Nanobody substitutions against ribonuclease P protein

The target is the ribonuclease P protein component from a Flavobacteriales bacterium.

Target sequence: MATFRKHEHLCRRLLIQEVFTTGRAVHDHPFKLVGKKLALPTVAPAQVAFSVPKRGMKRAVDRNRIKRLMREAYRQNKPNLYERLGTEGLQYAWLLIYQGKAGITYSEVEQKISRSLDRWMKEHG

Starting nanobody, numbered sequentially along the chain: EVQLLESGGGEVQPGGSLRLSCAASGFLSNIDRESWYRQAPGKQREWVSVISSSGNTNYAESVKGRFTISRDNAKNTLYLQMSSLRAEDTAVYYCAKAVLTSRGQYRDYWGQGTLVTVKP

Predicted complex (target, then binder):
Amino acid sequence: MATFRKHEHLCRRLLIQEVFTTGRAVHDHPFKLVGKKLALPTVAPAQVAFSVPKRGMKRAVDRNRIKRLMREAYRQNKPNLYERLGTEGLQYAWLLIYQGKAGITYSEVEQKISRSLDRWMKEHG
Amino acid sequence: EVQLLESGGGEVQPGGSLRLSCAASGFLSNIDRESWYRQAPGKQREWVSVISSSGNTNYAESVKGRFTISRDNAKNTLYLQMSSLRAEDTAVYYCAKAVLTSRGQYRDYWGQGTLVTVKP
Repeated sequence: MATFRKHEHLCRRLLIQEVFTTGRAVHDHPFKLVGKKLALPTVAPAQVAFSVPKRGMKRAVDRNRIKRLMREAYRQNKPNLYERLGTEGLQYAWLLIYQGKAGITYSEVEQKISRSLDRWMKEHG
Repeated sequence: EVQLLESGGGEVQPGGSLRLSCAASGFLSNIDRESWYRQAPGKQREWVSVISSSGNTNYAESVKGRFTISRDNAKNTLYLQMSSLRAEDTAVYYCAKAVLTSRGQYRDYWGQGTLVTVKP
């Protein structure tokens, strides 16, 4: 049973900014995954934030639905992801950005997030 | 439930040294990382140092060269050797450990903290 605890949420503004500006990106439309290895304010192996820009999706109800789908897909992938993280003592921070339309299905979200995380780990992990 | 307890804090003059210890009340399997954090008055908690399950160490830039993290698995104890202490090192120091389960879930354990005061 997958979980997503408070200490696994990327919420410090300066850390989010650092990831966004200096992190390494993987693109798989409609998702952009930006990530960086760095020290985190908790001992969690990783922290993640989910973003659905207002520019691309005006209604809050739609953005909140998409964020919920992304969070669920991440949570389901997390056990496999955590087994793959390095043993070097480094932690990971990710910003997962959705740039698509409101009608995406959970199956598509899950597939794309799983692929994006796999690719990010292979290229930059 | 396993408890972590820091000790070794106290008052010291600038340039002095202290060794912090973090004892665990029981055995923890599958430890992924063991870390020290600190929180100065009025500031957010910040990372100080980590030692990984494979023994790799890293340090915050502000303490690199002055602090050394180590562990003694036989004593079930994590250490932070602090030297060349400065006033800005004054903080409550916390140890923390992350355990990864076989299904990739994590649990964290935190101590209550030990105060280090470096007198101006």

All structures and binding effects here come from computation, not measurement.

Round 1. What happens when the binder takes Ser54 to Arg, Leu100 to Asp and Tyr106 to Leu? Ser54 grazes target Thr87, Leu100 rests on target Pro45, and Tyr106 lies against target Arg5, Glu8, Ala44 and Pro45.

Prediction: A large loss, with no reliable placement on the target. Removing an aromatic ring and putting a charge beside Pro45 probably spoil the packing. The starting design remains the parent sequence, the best so far and the basis for the next round.

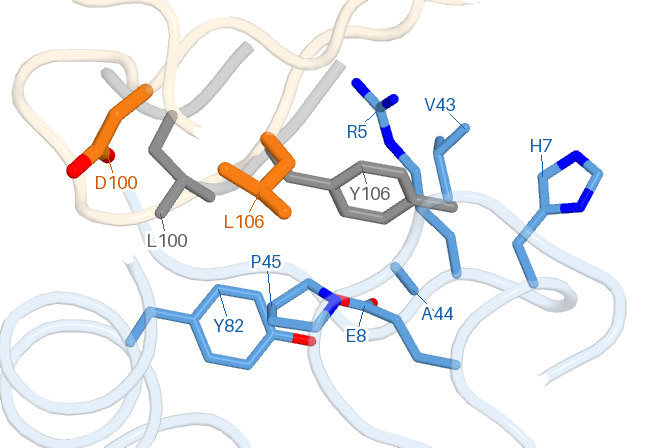
Tyr106 to Leu and Leu100 to Asp near target Arg5 and Pro45, with old side chains gray, new ones orange and target residues blue. Each close-up shows one of several predicted models, with close polar atoms joined by dashes; a bond that most other predictions lack is treated as absent in the text.

Round 2. How do Val50 to Leu and Gln105 to Asn fare? Val50 just reaches target Gly89, while Gln105 hydrogen-bonds to target Thr3.

Prediction: A gain, and this becomes the parent sequence. Leu50 packs against target Gly89 and Asn105 keeps the Thr3 bonds, although binder Asp108 loses its bond to target His7. Leucine's longer reach may help, but neither substitution is tested alone.

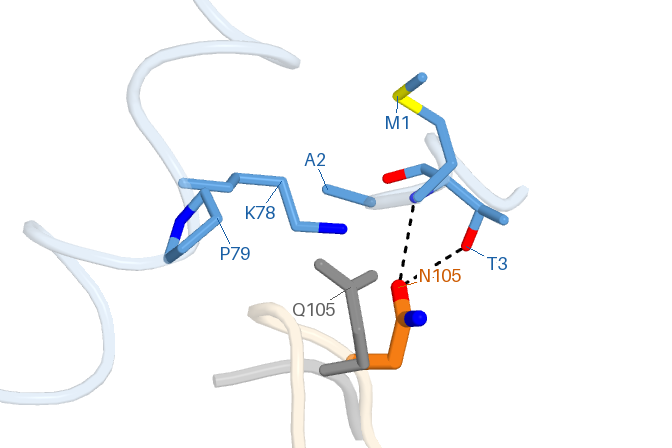
Gln105 to Asn beside target Thr3.

Round 3. What follows from Arg33 to Gln and Tyr106 to Thr? Arg33 hydrogen-bonds to the target backbone at Val43 and Gly89, and Tyr106 covers the patch around target Arg5 and Pro45.

Prediction: The loss is large, and no dependable complex emerges. Both replacements are shorter and probably cannot span the same surfaces.

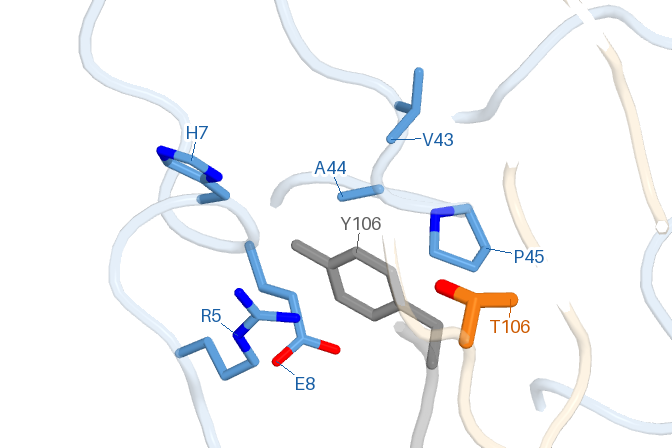
Tyr106 to Thr, overlaid on the parent's pose, near target Arg5 and Pro45.

Round 4. What do Ser52 to Ala, Asn58 to Arg and Leu100 to Val do? Ser52 skims target residues Thr87 through Gly89, Asn58 touches target Leu90, and Leu100 meets target Pro45.

Prediction: They bring a gain and are carried forward. Ala52 sits against target Glu88, Arg58 keeps the Leu90 contact, and Val100 touches target Tyr82 as well as Pro45. Closer packing may outweigh a lost salt bridge between binder Asp108 and target Arg5, though the credit cannot be divided.

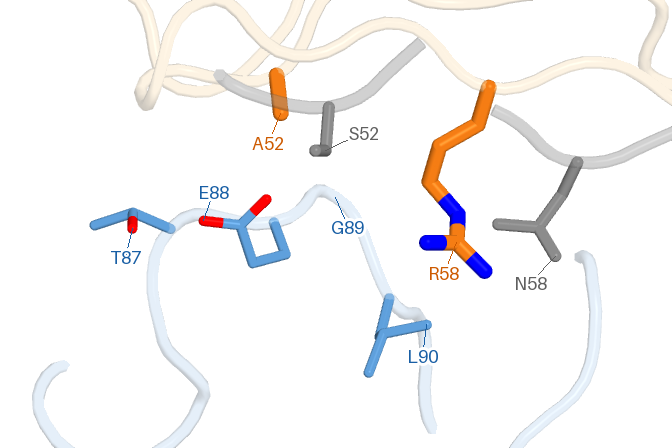
Asn58 to Arg and Ser52 to Ala beside target Glu88 and Leu90.

Round 5. What is the effect of Asp32 to Leu with Arg33 to Gln? Asp32 brushes target Pro45, while Arg33 bridges the target backbone at Val43 and Gly89.

Prediction: A large loss. Leu32 adds packing against target Pro45, Tyr82 and Gly86, but Gln33 keeps only the Val43 bond, and binder Ser54 loses its bond to target Glu88. The extra nonpolar contact apparently cannot replace arginine's bridge between two target loops.

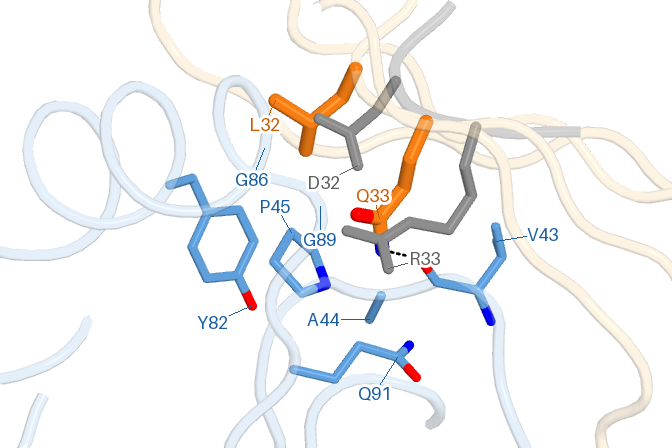
Arg33 to Gln and Asp32 to Leu near target Val43, Pro45 and Gly89.

Round 6. How does the binder respond to Ser54 to Ile and Ser102 to Met? Ser54 now hydrogen-bonds to target Thr87 and Glu88, whereas Ser102 hardly reaches target Pro79.

Prediction: It suffers a large loss, and its position becomes uncertain. Isoleucine lacks serine's bonding hydroxyl, a plausible cause, though Met102 may contribute.

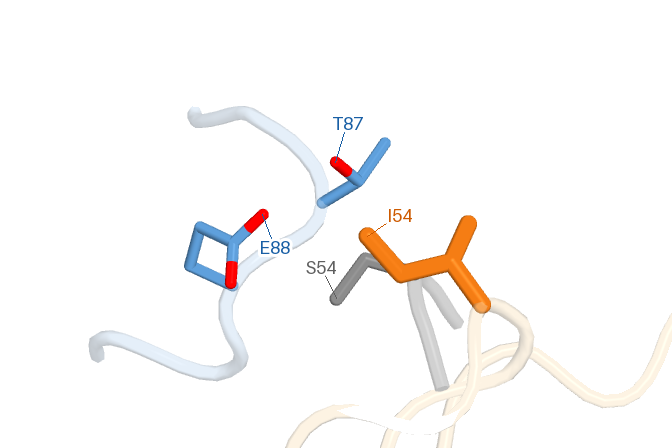
Ser54 to Ile, overlaid on the parent's pose, beside target Thr87 and Glu88.

Round 7. What about Ser54 to Lys with Asn56 to Gly? Both existing residues hydrogen-bond to target Glu88, and Ser54 also bonds to target Thr87.

Prediction: This is a loss. Lys54 touches Thr87 without the hydrogen bonds, and Gly56 makes no lasting contact. A nearby positive charge seems a poor replacement for short polar groups that meet Glu88 directly.

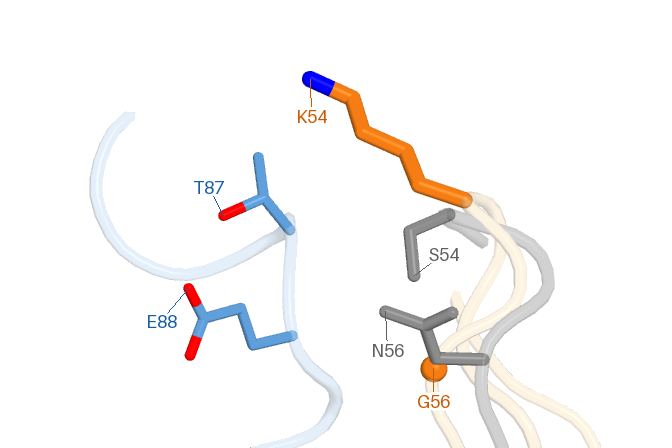
Ser54 to Lys and Asn56 to Gly beside target Thr87 and Glu88.

Round 8. Where do Asn105 to Phe and Tyr106 to Met lead? Asn105 hydrogen-bonds to target Met1 and Thr3. Tyr106, besides its packing, bonds to target Arg5 and Ala44.

Prediction: To a large loss, without a trustworthy binding arrangement. Neither new side chain is suited to those hydrogen bonds, and flexible methionine probably imitates a flat ring poorly.

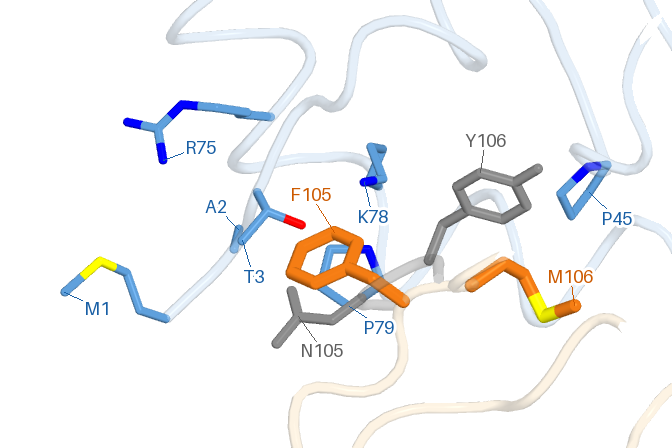
Tyr106 to Met and Asn105 to Phe, overlaid on the parent's pose, near target Thr3 and Pro45.

Round 9. What results from Arg33 to Tyr, Leu50 to Ile and Asp108 to Thr? Arg33 holds target Val43 and Gly89, Leu50 also touches Gly89, and Asp108 hydrogen-bonds to target His7.

Prediction: A large loss, leaving the complex unresolved. Losing arginine's backbone bonds would fit the earlier rounds, but either accompanying substitution could also matter.

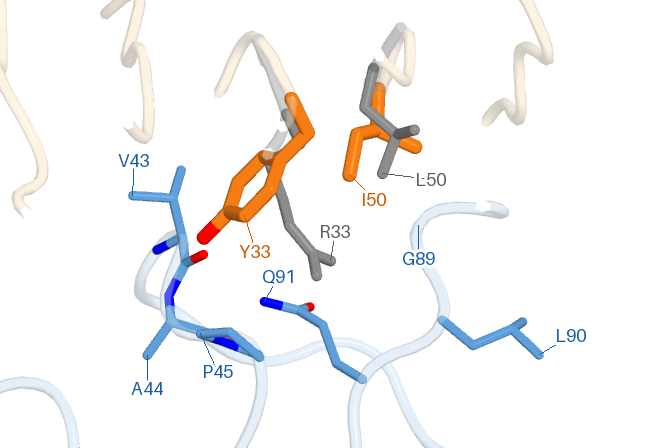
Arg33 to Tyr and Leu50 to Ile, overlaid on the parent's pose, near target Val43 and Gly89.

Round 10. How do Leu50 to Val and Tyr106 to Asn compare with the parent sequence? Leu50 leans on target Gly89, and Tyr106 spans the target surface from Arg5 across to Pro45.

Prediction: The pair gives a large loss and no credible placement. The starting design forms a modelled complex with Val50, so the missing ring is the likelier cause.

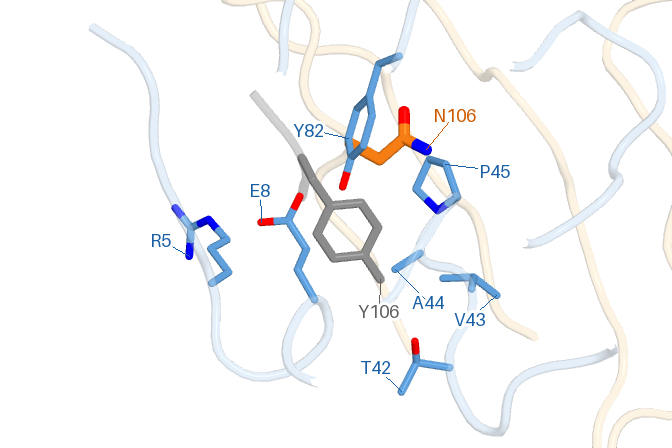
Tyr106 to Asn, overlaid on the parent's pose, near target Arg5, Ala44 and Pro45.

Round 11. What comes of Asn105 to Trp and Asp108 to Leu? Asn105 bonds to target Met1 and Thr3, and Asp108 to target His7.

Prediction: A large loss follows. Trp105 lies against target Ala2, Thr3 and Arg5, and Leu108 against target His7, Val43 and Ala44, but both positions lose their hydrogen bonds. Binder Val100 also loses its packing, suggesting that the added bulk displaces the loop.

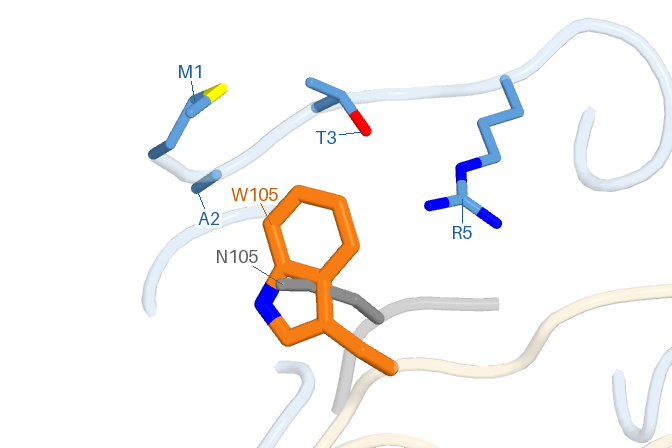
Asn105 to Trp beside target Ala2, Thr3 and Arg5.

Round 12. What if the substitutions are Ser54 to Tyr and Tyr106 to Val? Ser54 bonds to target Thr87 and Glu88, while Tyr106 covers target Ala44, Pro45 and their surroundings.

Prediction: The binder cannot be placed reliably, and the loss is large. Tyrosine may crowd position 54, while valine probably underfills position 106.

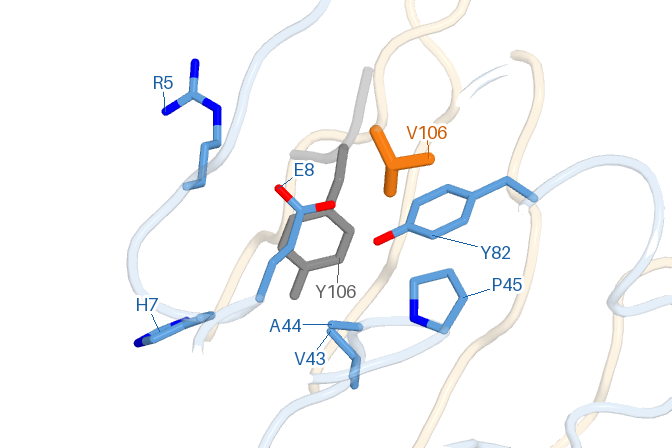
Tyr106 to Val, overlaid on the parent's pose, near target Ala44 and Pro45.

Round 13. How do Ser35 to Glu and Asn56 to Ser turn out? Ser35 lightly contacts target Val43, and Asn56 hydrogen-bonds to target Glu88.

Prediction: A large loss, with no settled binding geometry. Glutamate may bury a charge beside nonpolar Val43, and serine may fall short of Glu88.

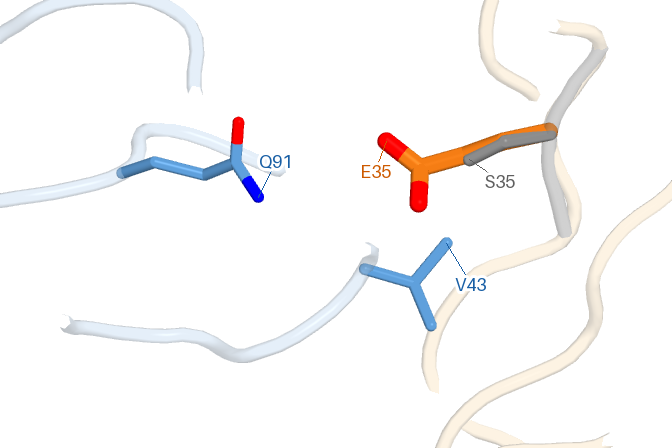
Ser35 to Glu, overlaid on the parent's pose, near target Val43 and Gln91.

Round 14. What happens with Ala52 to Asp, Arg58 to Gln and Lys97 to Arg? Ala52 meets target Glu88, Arg58 rests on target Leu90, and Lys97 grazes target Val43.

Prediction: Together they cause a large loss and leave the pose in doubt. Repulsion between Asp52 and target Glu88 is plausible, though not isolated here.

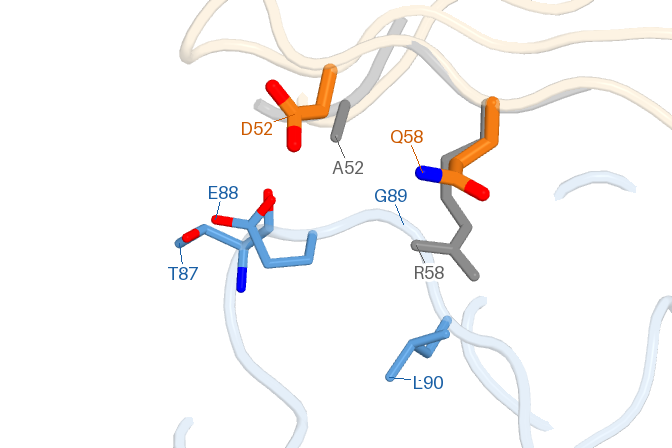
Arg58 to Gln and Ala52 to Asp, overlaid on the parent's pose, near target Glu88 and Leu90.

Round 15. What do Arg103 to Ile and Asn105 to Gln change? Arg103 skims target Met1 and Pro79, while Asn105 bonds to target Met1 and Thr3.

Prediction: A gain, so both enter the parent sequence. Gln105 only packs against Thr3, but the binder's backbone now bonds to target Ala2 through Ile103, and to target Thr3 through Gly104 and Tyr106. This pairing probably outweighs the lost side-chain bonds, although either substitution could be responsible.

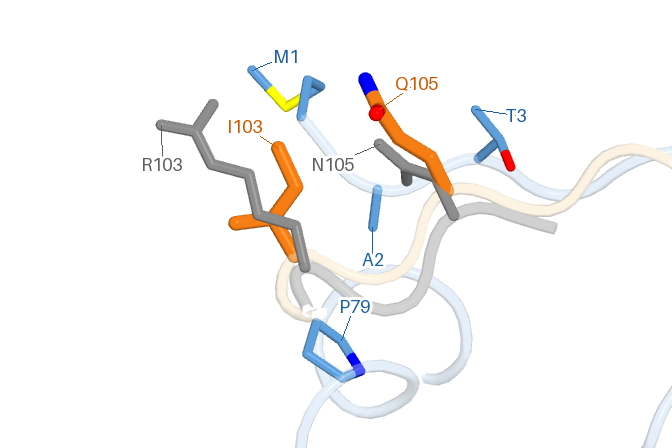
Asn105 to Gln and Arg103 to Ile beside target Met1, Ala2 and Thr3.

Round 16. What is the result of Asp32 to Ser, Ser35 to Gly and Ser102 to Gly? The existing residues make only glancing contact with target Pro45, Val43 and Pro79, respectively.

Prediction: The loss is large. None of the replacements holds a steady contact, and binder Arg33 and Tyr37 lose bonds to the target backbone. The effect may be indirect, with glycine's flexibility loosening support for these residues.

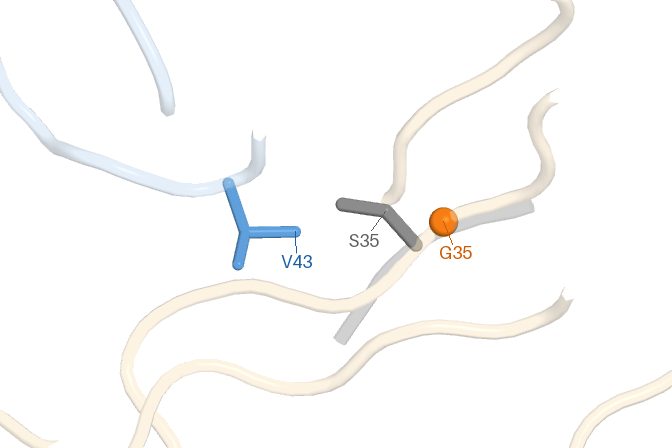
Ser35 to Gly beside target Val43.

Round 17. How does the binder fare with Asn56 to Gly and Ile103 to Arg? Asn56 bonds to target Glu88, and Ile103 pairs backbone to backbone with target Ala2.

Prediction: A large loss, with no convincing complex. Earlier parent sequences tolerate Arg103, and Gly56 also features in round 7's loss, so the missing Glu88 bond is suspect, perhaps alongside disturbed backbone pairing.

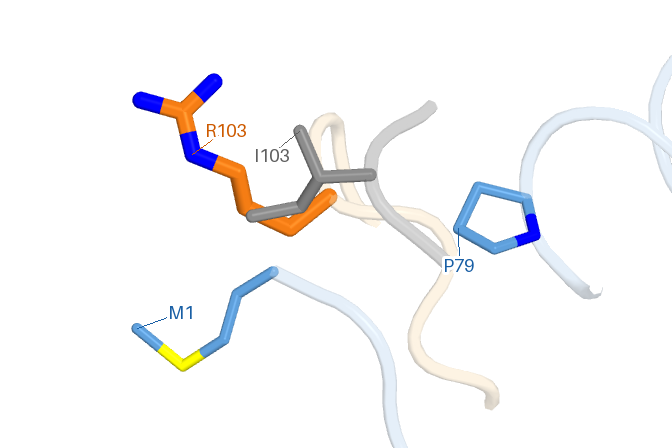
Ile103 to Arg near target Met1 and Pro79.

The best design comes from round 15 and represents a large predicted gain over the start, with a confidently modelled interface. It carries Val50 to Leu, Ser52 to Ala, Asn58 to Arg, Leu100 to Val and Arg103 to Ile, with position 105 back at Gln.

Final sequence: EVQLLESGGGEVQPGGSLRLSCAASGFLSNIDRESWYRQAPGKQREWVSLIASSGNTRYAESVKGRFTISRDNAKNTLYLQMSSLRAEDTAVYYCAKAVVTSIGQYRDYWGQGTLVTVKP

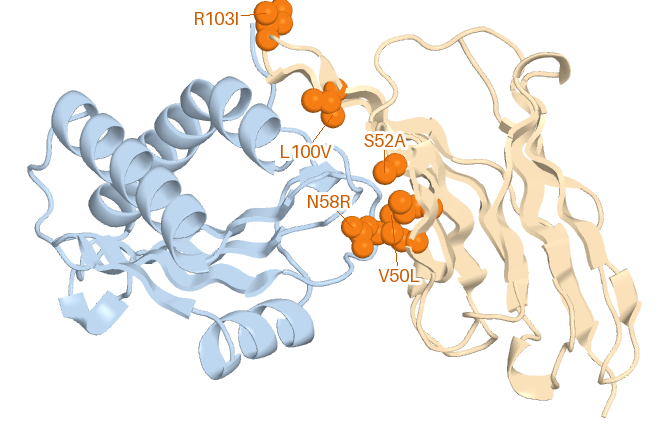
The final complex, with the target pale blue, the binder pale orange and side chains that differ from the start as orange spheres.

The predictions favor a binder that hydrogen-bonds to this target's exposed loop backbone and packs closely around it. On the binder, that means a long hydrogen-bond donor at Arg33, reaching target Val43, Gly89 and Leu90, and an aromatic ring at Tyr106, against target Arg5, Glu8, Ala44 and Pro45. Every round replacing either gives a large predicted loss, though always alongside other substitutions. Binder Tyr37, Trp47 and Trp110, never varied, line the target loop from Ala39 to Val43.

Around these, the predictions favor short polar side chains at binder Ser54, Asn56 and Asp108, modest nonpolar ones at Leu50, Ala52 and Val100, and Arg58 lying along target Glu88 and Leu90. They also favor a binder loop at positions 103 to 106 that pairs with the target's N-terminus, with an amide side chain at 105. They weigh against acidic residues facing target Val43, Pro45 or Glu88, bulky nonpolar replacements for hydrogen-bonding residues, and glycine at positions that may support the interface.